Two chains meet in this lesson. The first is the target, a flavodoxin domain-containing protein from Mucilaginibacter, and the second is the starting binder, an 80-residue miniprotein.

Target: MKGIIIYKGKYGATAQYAAWLAEALCLPVIDVDQRAPGDLSAYDYVIIGSPVYVGKLLLRDWLHKNASMLQGKKVFLFIVSSAADGDKPRQEAVIKANIPDELARDYSIYFARGRVIVNKLSWTDKLIVKIGAFLEKDPQKKAVMRRGFDGMKRENINSLIKSVLQYSNSEALL
Starting binder: SIDFEYIQKAYEKILKEINKMRKQYDAAGYVDDDEDEDDDEETKEQKKKSRELHESVVDWLKKNGLVEIFLQITELRMDQ

Predicted structure:
Amino acid sequence: MKGIIIYKGKYGATAQYAAWLAEALCLPVIDVDQRAPGDLSAYDYVIIGSPVYVGKLLLRDWLHKNASMLQGKKVFLFIVSSAADGDKPRQEAVIKANIPDELARDYSIYFARGRVIVNKLSWTDKLIVKIGAFLEKDPQKKAVMRRGFDGMKRENINSLIKSVLQYSNSEALL
Amino acid sequence: SIDFEYIQKAYEKILKEINKMRKQYDAAGYVDDDEDEDDDEETKEQKKKSRELHESVVDWLKKNGLVEIFLQITELRMDQ
């Protein structure tokens, strides 16, 4: 079976996960901001990656625009979000808000922790975080908002890798 | 349940207002408001000006009924 990795990212976390997936699975990678993926007819499955910003998948508009092109293919979706830390209600809310129910039912969806590098945020987002830290009363939360964090681990995509290998090896092709 | 469409609309409105403040923040010379007892007098003055600008933005949020949703937005922006 043939697969492809397609992602949209902004600050590098999604691109890093895509690179780790490509290495582990020996798959081609497309950044949708650099090129259109073209005709997907050659591929049996697609791995799609996106971060979440203020509840919205960065790749949401691309996904909705290209839903017909994904029809009949197995879709694995990985979402970069702190909801990966077992926050099932937030995971469900993100899925509901961004993915039509009929598509979400058939997708295999995974969450992975990303990172926030405060100095690399856009000026407006950096200022939002700075004003938020100014207002924050909990000193531990305030410190995280000022320092940022890095939750990226190669192991965060292990279950996704295993699921893709099980799918790609278990299907009879001919 | 979480209404991300409403939050996104407020986020865009706040981003537009904050972006108008860019020249004022640039003139203040310091965005961080972290107090540090080792700061020299110039840095203390810059941080004071930045805190005054933060308060101005907070006052705008209060005037527009946006304080609570702004706090949600900051949490969601750190959501990675």

The binder is built from three helices. Helix 1 and helix 3 lie along a target surface formed largely by the helical stretch W123 to L135, where greasy residues such as L127, I128 and I131 alternate with charged ones such as D125, K126 and K130. Near one end, the target's loop residues Y53 to K56 and R113 to V116 frame the site, with A93, V94 and A97 close by. Near the other, the binder's acidic loop, D32 to D34, faces K130 and R146.

Structures and binding outcomes alike are computer predictions, based on how a model rates the interface; nothing here is measured. Each step tries one or more substitutions on the parent, the best design so far. If the prediction improves, the new version becomes the parent; if not, the parent stays. Try to guess each answer before reading on.

What happens when D becomes E at position 34, in the binder's acidic loop? The substitution is computed to be tolerated, with affinity about level, and the parent stays. D34 forms a salt bridge with the target's R146, and E34 forms it too. The likely reason is simple: both side chains carry a negative charge, and the longer one still reaches its partner.

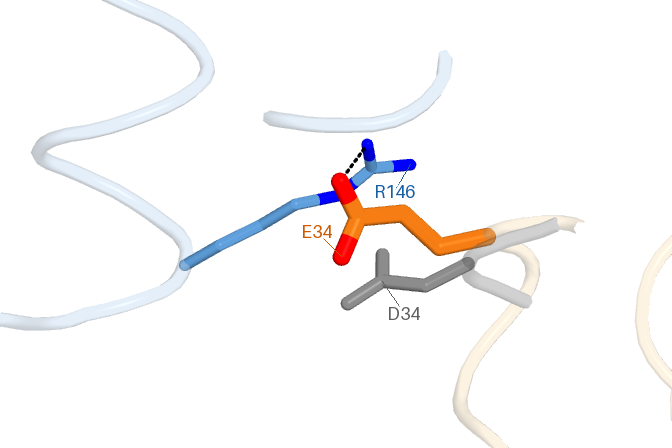
D to E at position 34 of the binder, with the old side chain in gray, the new one in orange and the target's R146 in blue. Only one of the repeated predictions is pictured each time, with dashes for its possible hydrogen bonds; the text counts only contacts that most of the models share.

How does the interface respond to V to S at position 57, on helix 2? Predicted affinity is essentially unchanged, so the parent is kept. V57 packs against the target's I131, while the smaller, polar S57 hardly reaches it. Elsewhere, V58 gains F134 and V67 gains L135, but Q8 and Y11 each lose a hydrogen bond. Perhaps these small gains and losses cancel.

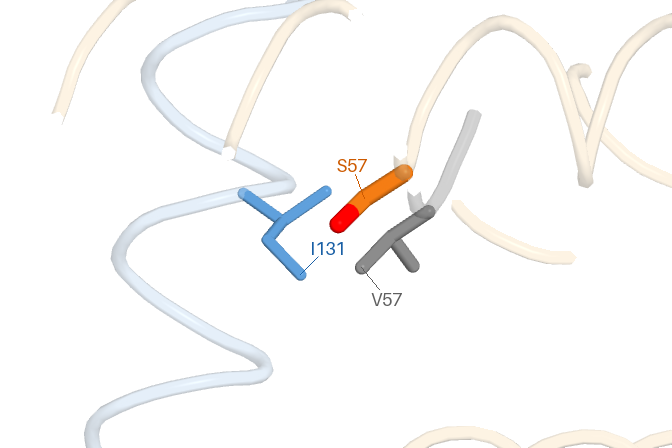
V to S at position 57 of the binder, beside the target's I131.

Now three substitutions at once: F to Y at position 4, Q to E at position 8 and R to E at position 51. Does the set help or hurt? It is computed to be unfavorable, and the parent stands. F4 sits among the target's G55, A93, V94 and A97; Y4 keeps only G55. Q8 gives up its hydrogen bonds to the backbone of Y53 and V54, although E8 gains a salt bridge with K56. E51 still packs on F134, as R51 did. The added hydroxyl at position 4 may suit that greasy pocket poorly, but the step doesn't separate the three.

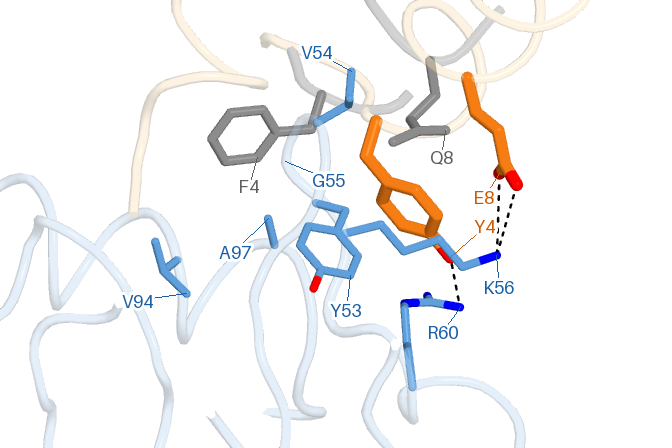
F to Y at position 4 and Q to E at position 8 of the binder, with the target's G55, K56, V94 and A97 among the residues drawn.

What if D at position 32, in the same acidic loop, becomes N? By the model, the new version is neither more nor less likely to bind, and the parent remains. D32 makes a salt bridge with the target's K130. N32 has no charge to offer and is left with only slight contact. This suggests that the single salt bridge contributes little on its own here.

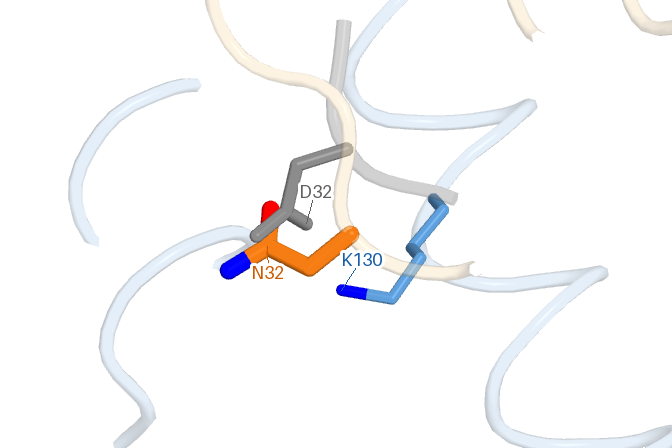
D to N at position 32 of the binder, near the target's K130.

Consider Y to F at position 11, L to Y at position 15 and R to K at position 77, made together. Is the result stronger or weaker? It is less likely to bind, by the model, so nothing is carried forward. F11 keeps V54 and I128 but loses the hydrogen bond to D125. Y15 holds on to T124 and drops I128. K77 preserves the salt bridge with D125 and adds a hydrogen bond to Y53. A positive charge at position 77 is evidently not enough to rescue the set, but the contacts don't show which substitution costs most.

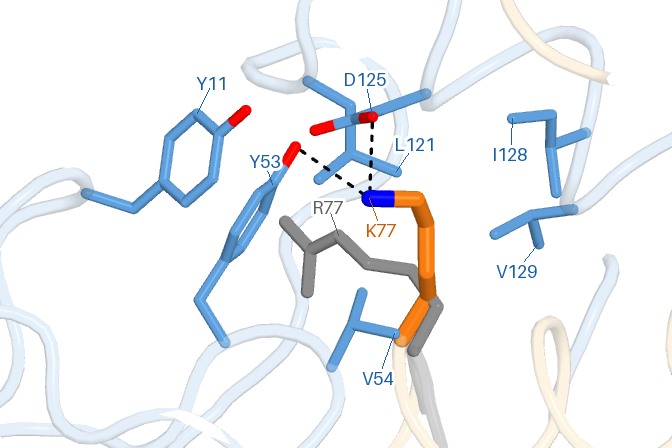
R to K at position 77 of the binder, with the target's Y53, V54, D125 and I128 among the residues drawn.

The next step combines D to H at position 34, F to R at position 70 and Q to F at position 80. Where does it lead? It is predicted to be severely damaging, and the parent is retained. H34 loses the salt bridge with R146. R70 stays near I128 and I131 but leaves G132 and L135. F80 keeps V116 alone, whereas Q80 had a hydrogen bond to the backbone of V52, backbone bonds to R113, S82 and G114, and several packing contacts. One plausible cost is the charge that R70 places among greasy neighbors, though the three changes can't be ranked.

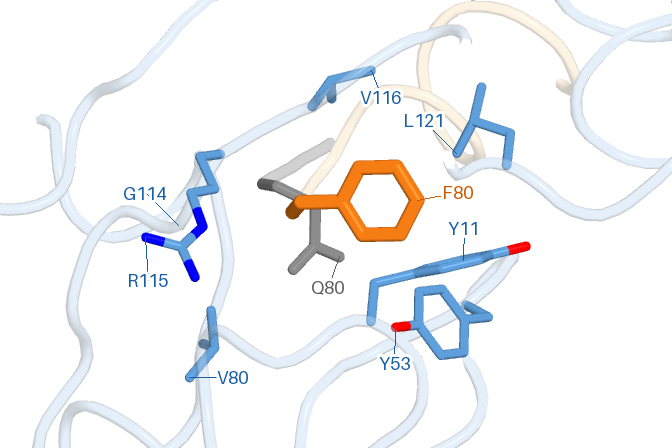
Q to F at position 80 of the binder, with the target's Y53, G114, R115 and V116 among the residues drawn.

Suppose I becomes K at position 14, V becomes L at position 58 and Q becomes L at position 80. How does this set fare? Predicted affinity is far lower, and the parent is unchanged. In the parent, I14 packs on the target's I128, V58 on L135, and Q80 on the loop around G114 to V116. For the new version the model doesn't settle on a believable placement, so there are no new contacts to compare. A charged K14 facing I128 could be part of the problem, but that remains a guess.

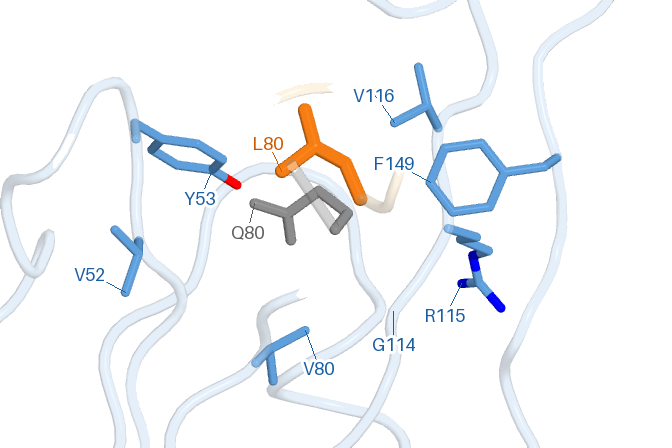
Q to L at position 80 of the binder, with the variant laid onto the earlier design's pose and the target's V52, Y53, R115 and V116 among the residues drawn.

What does L to N at position 76, on helix 3, do by itself? The substitution is expected to reduce affinity, and the parent holds its place. L76 packs on the target's V54. N76 gives that up and forms a hydrogen bond to R90 instead, while Q8 loses its hydrogen bonds to the backbone of Y53 and V54. It seems that a polar side chain is a poor replacement for a greasy one beside V54, even with a new hydrogen bond.

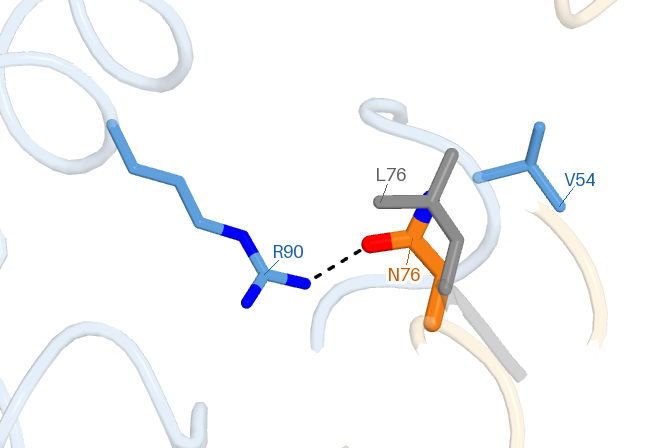
L to N at position 76 of the binder, with the target's V54 and R90.

Would D to N at position 33, the middle of the acidic loop, matter? It is predicted to be tolerated, without a clear shift either way, so the parent carries on. D33 packs on the target's F134 and forms a salt bridge with R146; N33 loses the salt bridge and most of the packing. D34 still pairs with R146, which may be why the loss goes unnoticed.

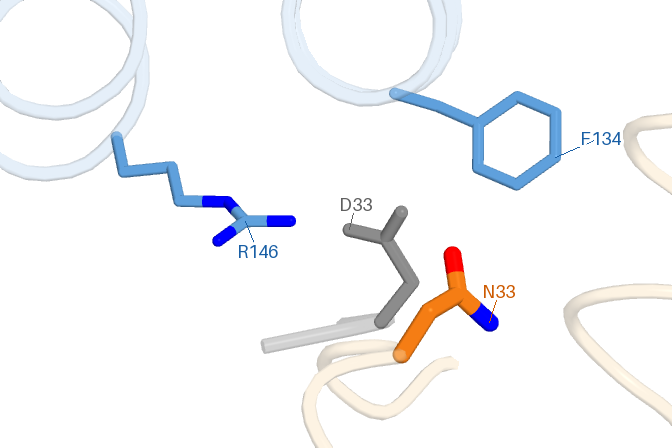
D to N at position 33 of the binder, near the target's F134 and R146.

Another set of three: F to H at position 4, D to L at position 34 and F to L at position 70. Better or worse? This step is computed to be unfavorable, and the parent stays in use. H4 makes a hydrogen bond to the backbone of G55 but leaves A93, V94 and A97. L34 still touches R146 without the salt bridge. L70 keeps I128 and I131 and loses G132 and L135. As with Y at position 4, a more polar ring may sit badly in that pocket, yet the other two changes could share the blame.

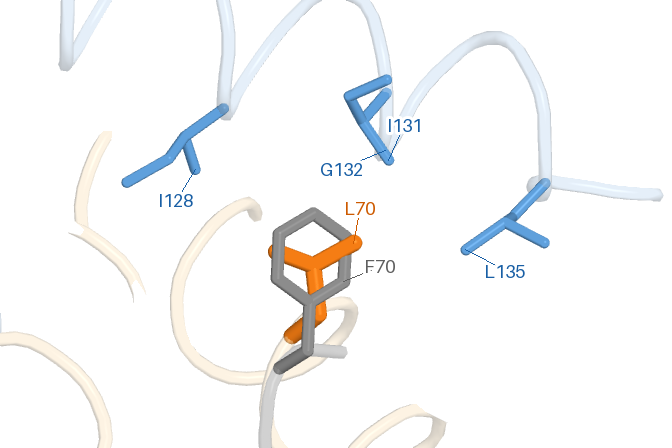
F to L at position 70 of the binder, with the target's I128, I131, G132 and L135.

Can position 8, on helix 1, take R in place of Q? By the model, yes, but with no gain: predicted affinity barely moves, and the parent persists. R8 keeps the hydrogen bond to the backbone of the target's V54, loses the one to Y53, and lies close to R60, another positive charge. The hydrogen bond that survives may offset that crowding of like charges.

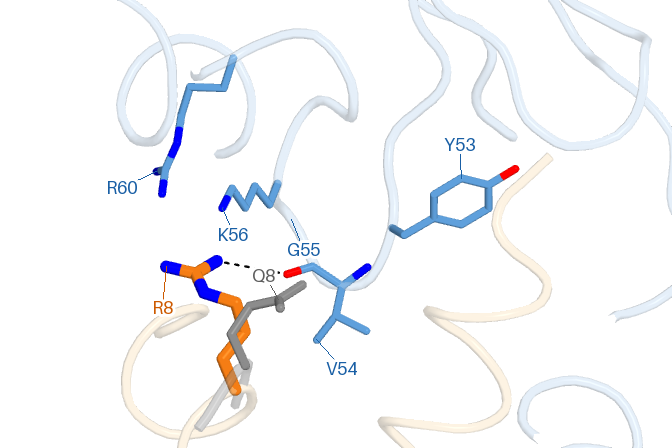
Q to R at position 8 of the binder, with the target's Y53, V54, K56 and R60 among the residues drawn.

Now Y to H at position 11, E to Y at position 75 and R to L at position 77. What does this combination do? It is predicted to be advantageous, and all three substitutions are carried into a new parent. H11 packs on the target's Y53 and V54, giving up I128 and the hydrogen bond to D125. Y75 packs on E136, K141 and M145 and hydrogen-bonds to E136, where E75 had only slight contact with K141. L77 loses the salt bridge with D125 but packs on D125, I128 and V129. The extra packing on helix 3 is a reasonable explanation, though the step credits no single change.

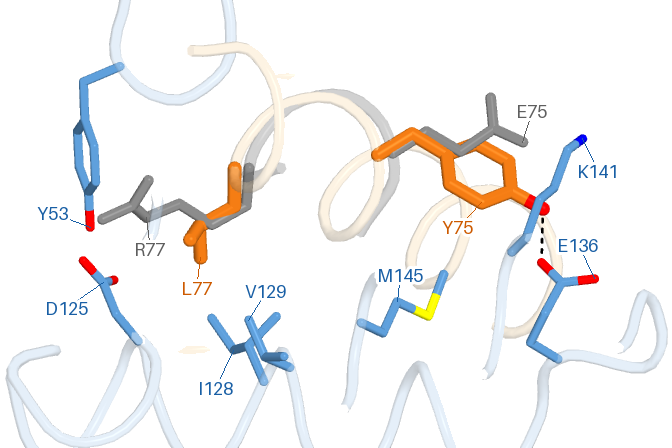
R to L at position 77 and E to Y at position 75 of the binder, with the target's D125, I128, E136 and K141 among the residues drawn.

With this new parent, try I to V at position 18, E to Q at position 55 and F to Y at position 70. Does the set shift the balance? It is computed to be neutral, and the parent is not replaced. V18 trades I128 for W123 and T124 while keeping L127. Q55 still packs on F134. Y70 retains I128, I131 and L135, adds G132, and forms a hydrogen bond to the backbone of I128. All three are modest changes in size, which probably helps the interface absorb them.

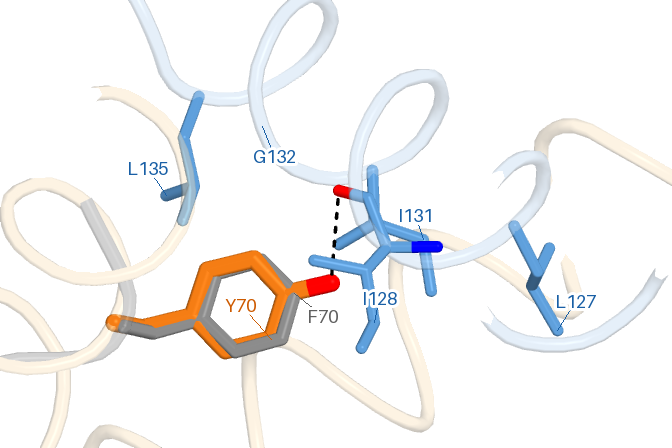
F to Y at position 70 of the binder, with the target's I128, I131, G132 and L135 among the residues drawn.

What about N to Q at position 19, on helix 1? The model expects neither a loss nor a gain, and the parent continues. N19 only grazes the target's W123 and T124, and Q19 does the same. The two side chains share the same amide group and differ in length, so a flat result at such a lightly used position is unsurprising.

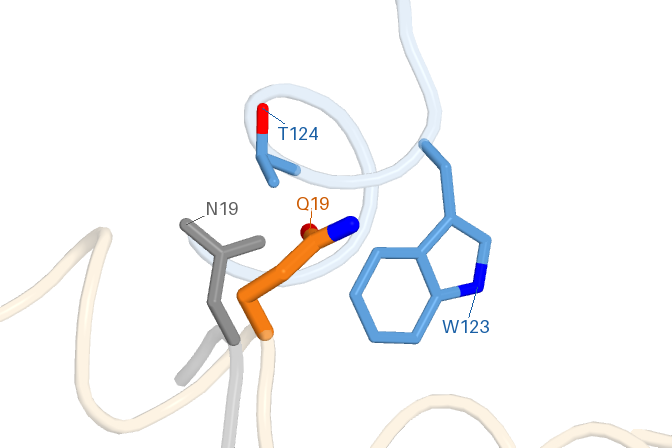
N to Q at position 19 of the binder, near the target's W123 and T124.

Position 75 returns, this time with Y changed to R. Is the aromatic ring needed there? Apparently not: R is about as likely to bind, by the model, and the parent keeps its Y. Y75 has its hydrogen bond to the target's E136 and packs on K141 and M145. R75 swaps these for a salt bridge with E136, while sitting near the like charge of K141. Attraction to one neighbor may be balanced by repulsion from the other.

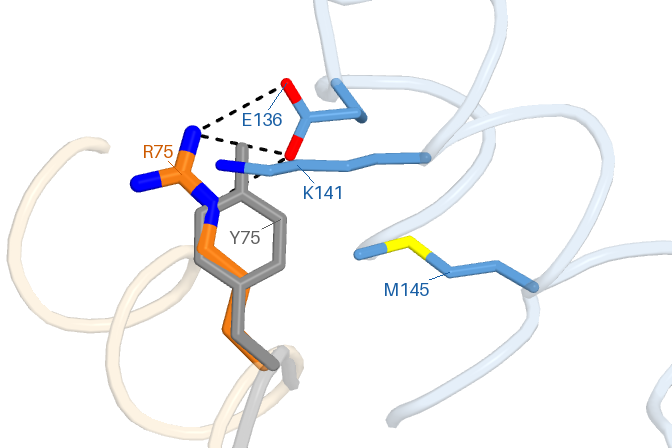
Y to R at position 75 of the binder, with the target's E136, K141 and M145.

And L to I at position 71, also on helix 3? Predicted affinity is neither higher nor lower to any meaningful degree, so the parent is kept as it is. L71 packs on the target's G132 and L135; I71 loses G132 and only brushes L135. Both side chains are greasy and equal in size, but the contacts alone don't explain why their loss costs nothing.

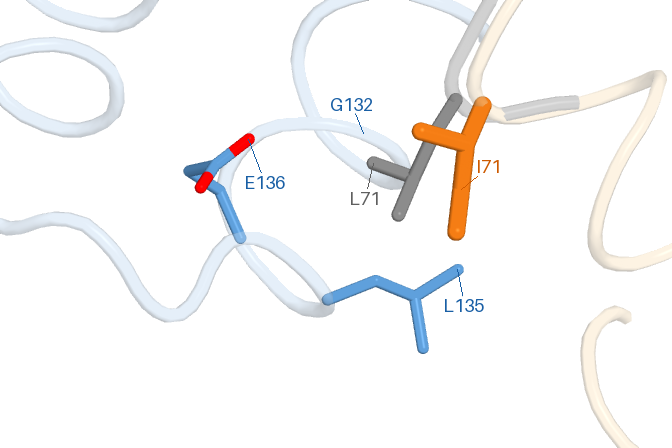
L to I at position 71 of the binder, with the target's G132, L135 and E136.

What follows from Y to I at position 25, on helix 1? The substitution is expected to enhance affinity, and the design carrying it becomes the parent. Y25 packs on the target's W123 and L127, whereas I25 has no lasting contact with the target at all. Elsewhere, F4 regains A93 and V94 while losing K56 and R60, Q8 packs on V54, and I18 lets go of I128. These shifts don't clearly explain the gain, so it is best treated as a prediction without a known cause.

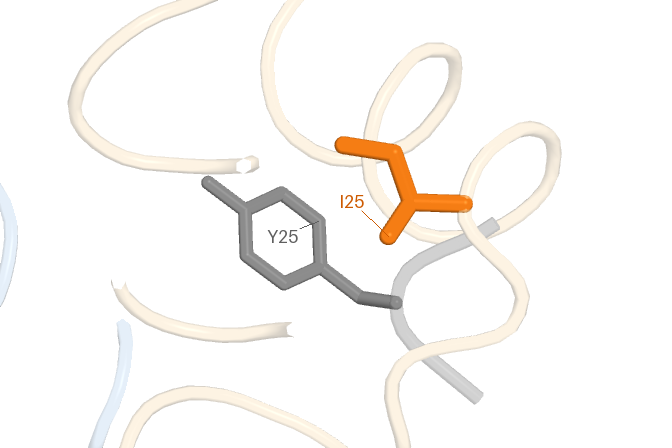
Y to I at position 25 of the binder, with the old binder laid onto the new pose and no target residue close enough to be drawn.

Finally, how does D to Q at position 79, near the end of the chain, turn out? It is predicted to be tolerated, with no real difference, and the parent is left alone. The side chain of D79 hydrogen-bonds to S81 and S82 of the target. In Q79 the backbone takes over the bonds to those two serines, and the side chain hydrogen-bonds to R90. Next door, Q80 loses its bonds to V52, S82 and G114. New bonds at position 79 may make up for those lost at 80.

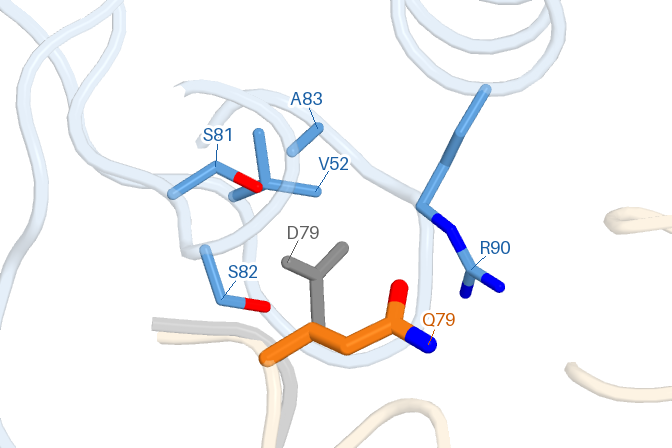
D to Q at position 79 of the binder, with the target's V52, S81, S82 and R90 among the residues drawn.

The best design overall is therefore the one with I at position 25, together with H11, Y75 and L77 from the earlier step. It is predicted to bind far better than the starting binder, with a confidently modelled interface.

Final binder: SIDFEYIQKAHEKILKEINKMRKQIDAAGYVDDDEDEDDDEETKEQKKKSRELHESVVDWLKKNGLVEIFLQITYLLMDQ

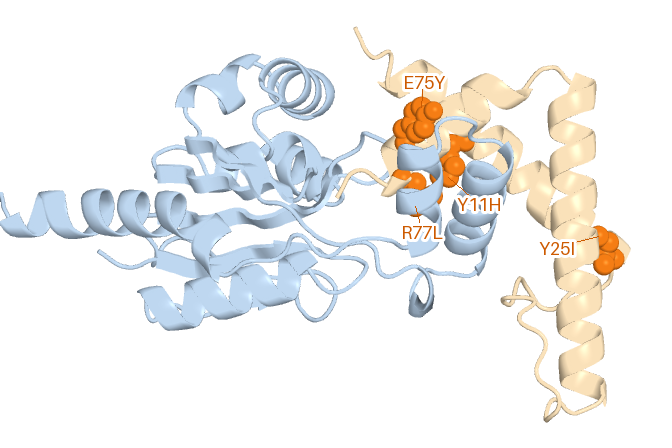
The whole final complex, with the target in pale blue, the binder in pale orange and the side chains that differ from the start as orange spheres.

What does this target want from a binder? The predictions favor a greasy face on helices 1 and 3. Position 76 gives the clearest lesson: L beside the target's V54 is preferred, and N alone is damaging. At position 4, F suits the pocket of G55, A93, V94 and A97; Y and H both appear in weaker sets, though never alone. Position 70 needs a large ring over I128, I131 and G132. F and Y both serve, while R and L come only in losing combinations. M78, never varied, packs on V116, V129, V144, M145 and F149, and is sensibly kept.

At position 77, L goes with a predicted gain and K with a loss, each in company, so greasy packing looks preferable to a salt bridge with D125, but only tentatively. Position 75 wants a side chain that can engage E136, and Y or R will do. At position 25, I is favored over Y for reasons the contacts leave open.

Near K130 and R146, acids are a natural match, yet the model lets D32 or D33 become N one at a time, and D34 become E. Losing several of these charges together is untested. Positions 8, 19, 57, 71 and 79 each accept at least one single substitution without predicted cost, so they are reasonable places to adjust other properties.

What should be avoided? Above all, polar side chains against V54, and probably charged ones against I128 and I131. Replacing Q80 with F or L is also risky, since both occur in the two worst sets, although the step at position 79 shows that some of Q80's bonds can be spared.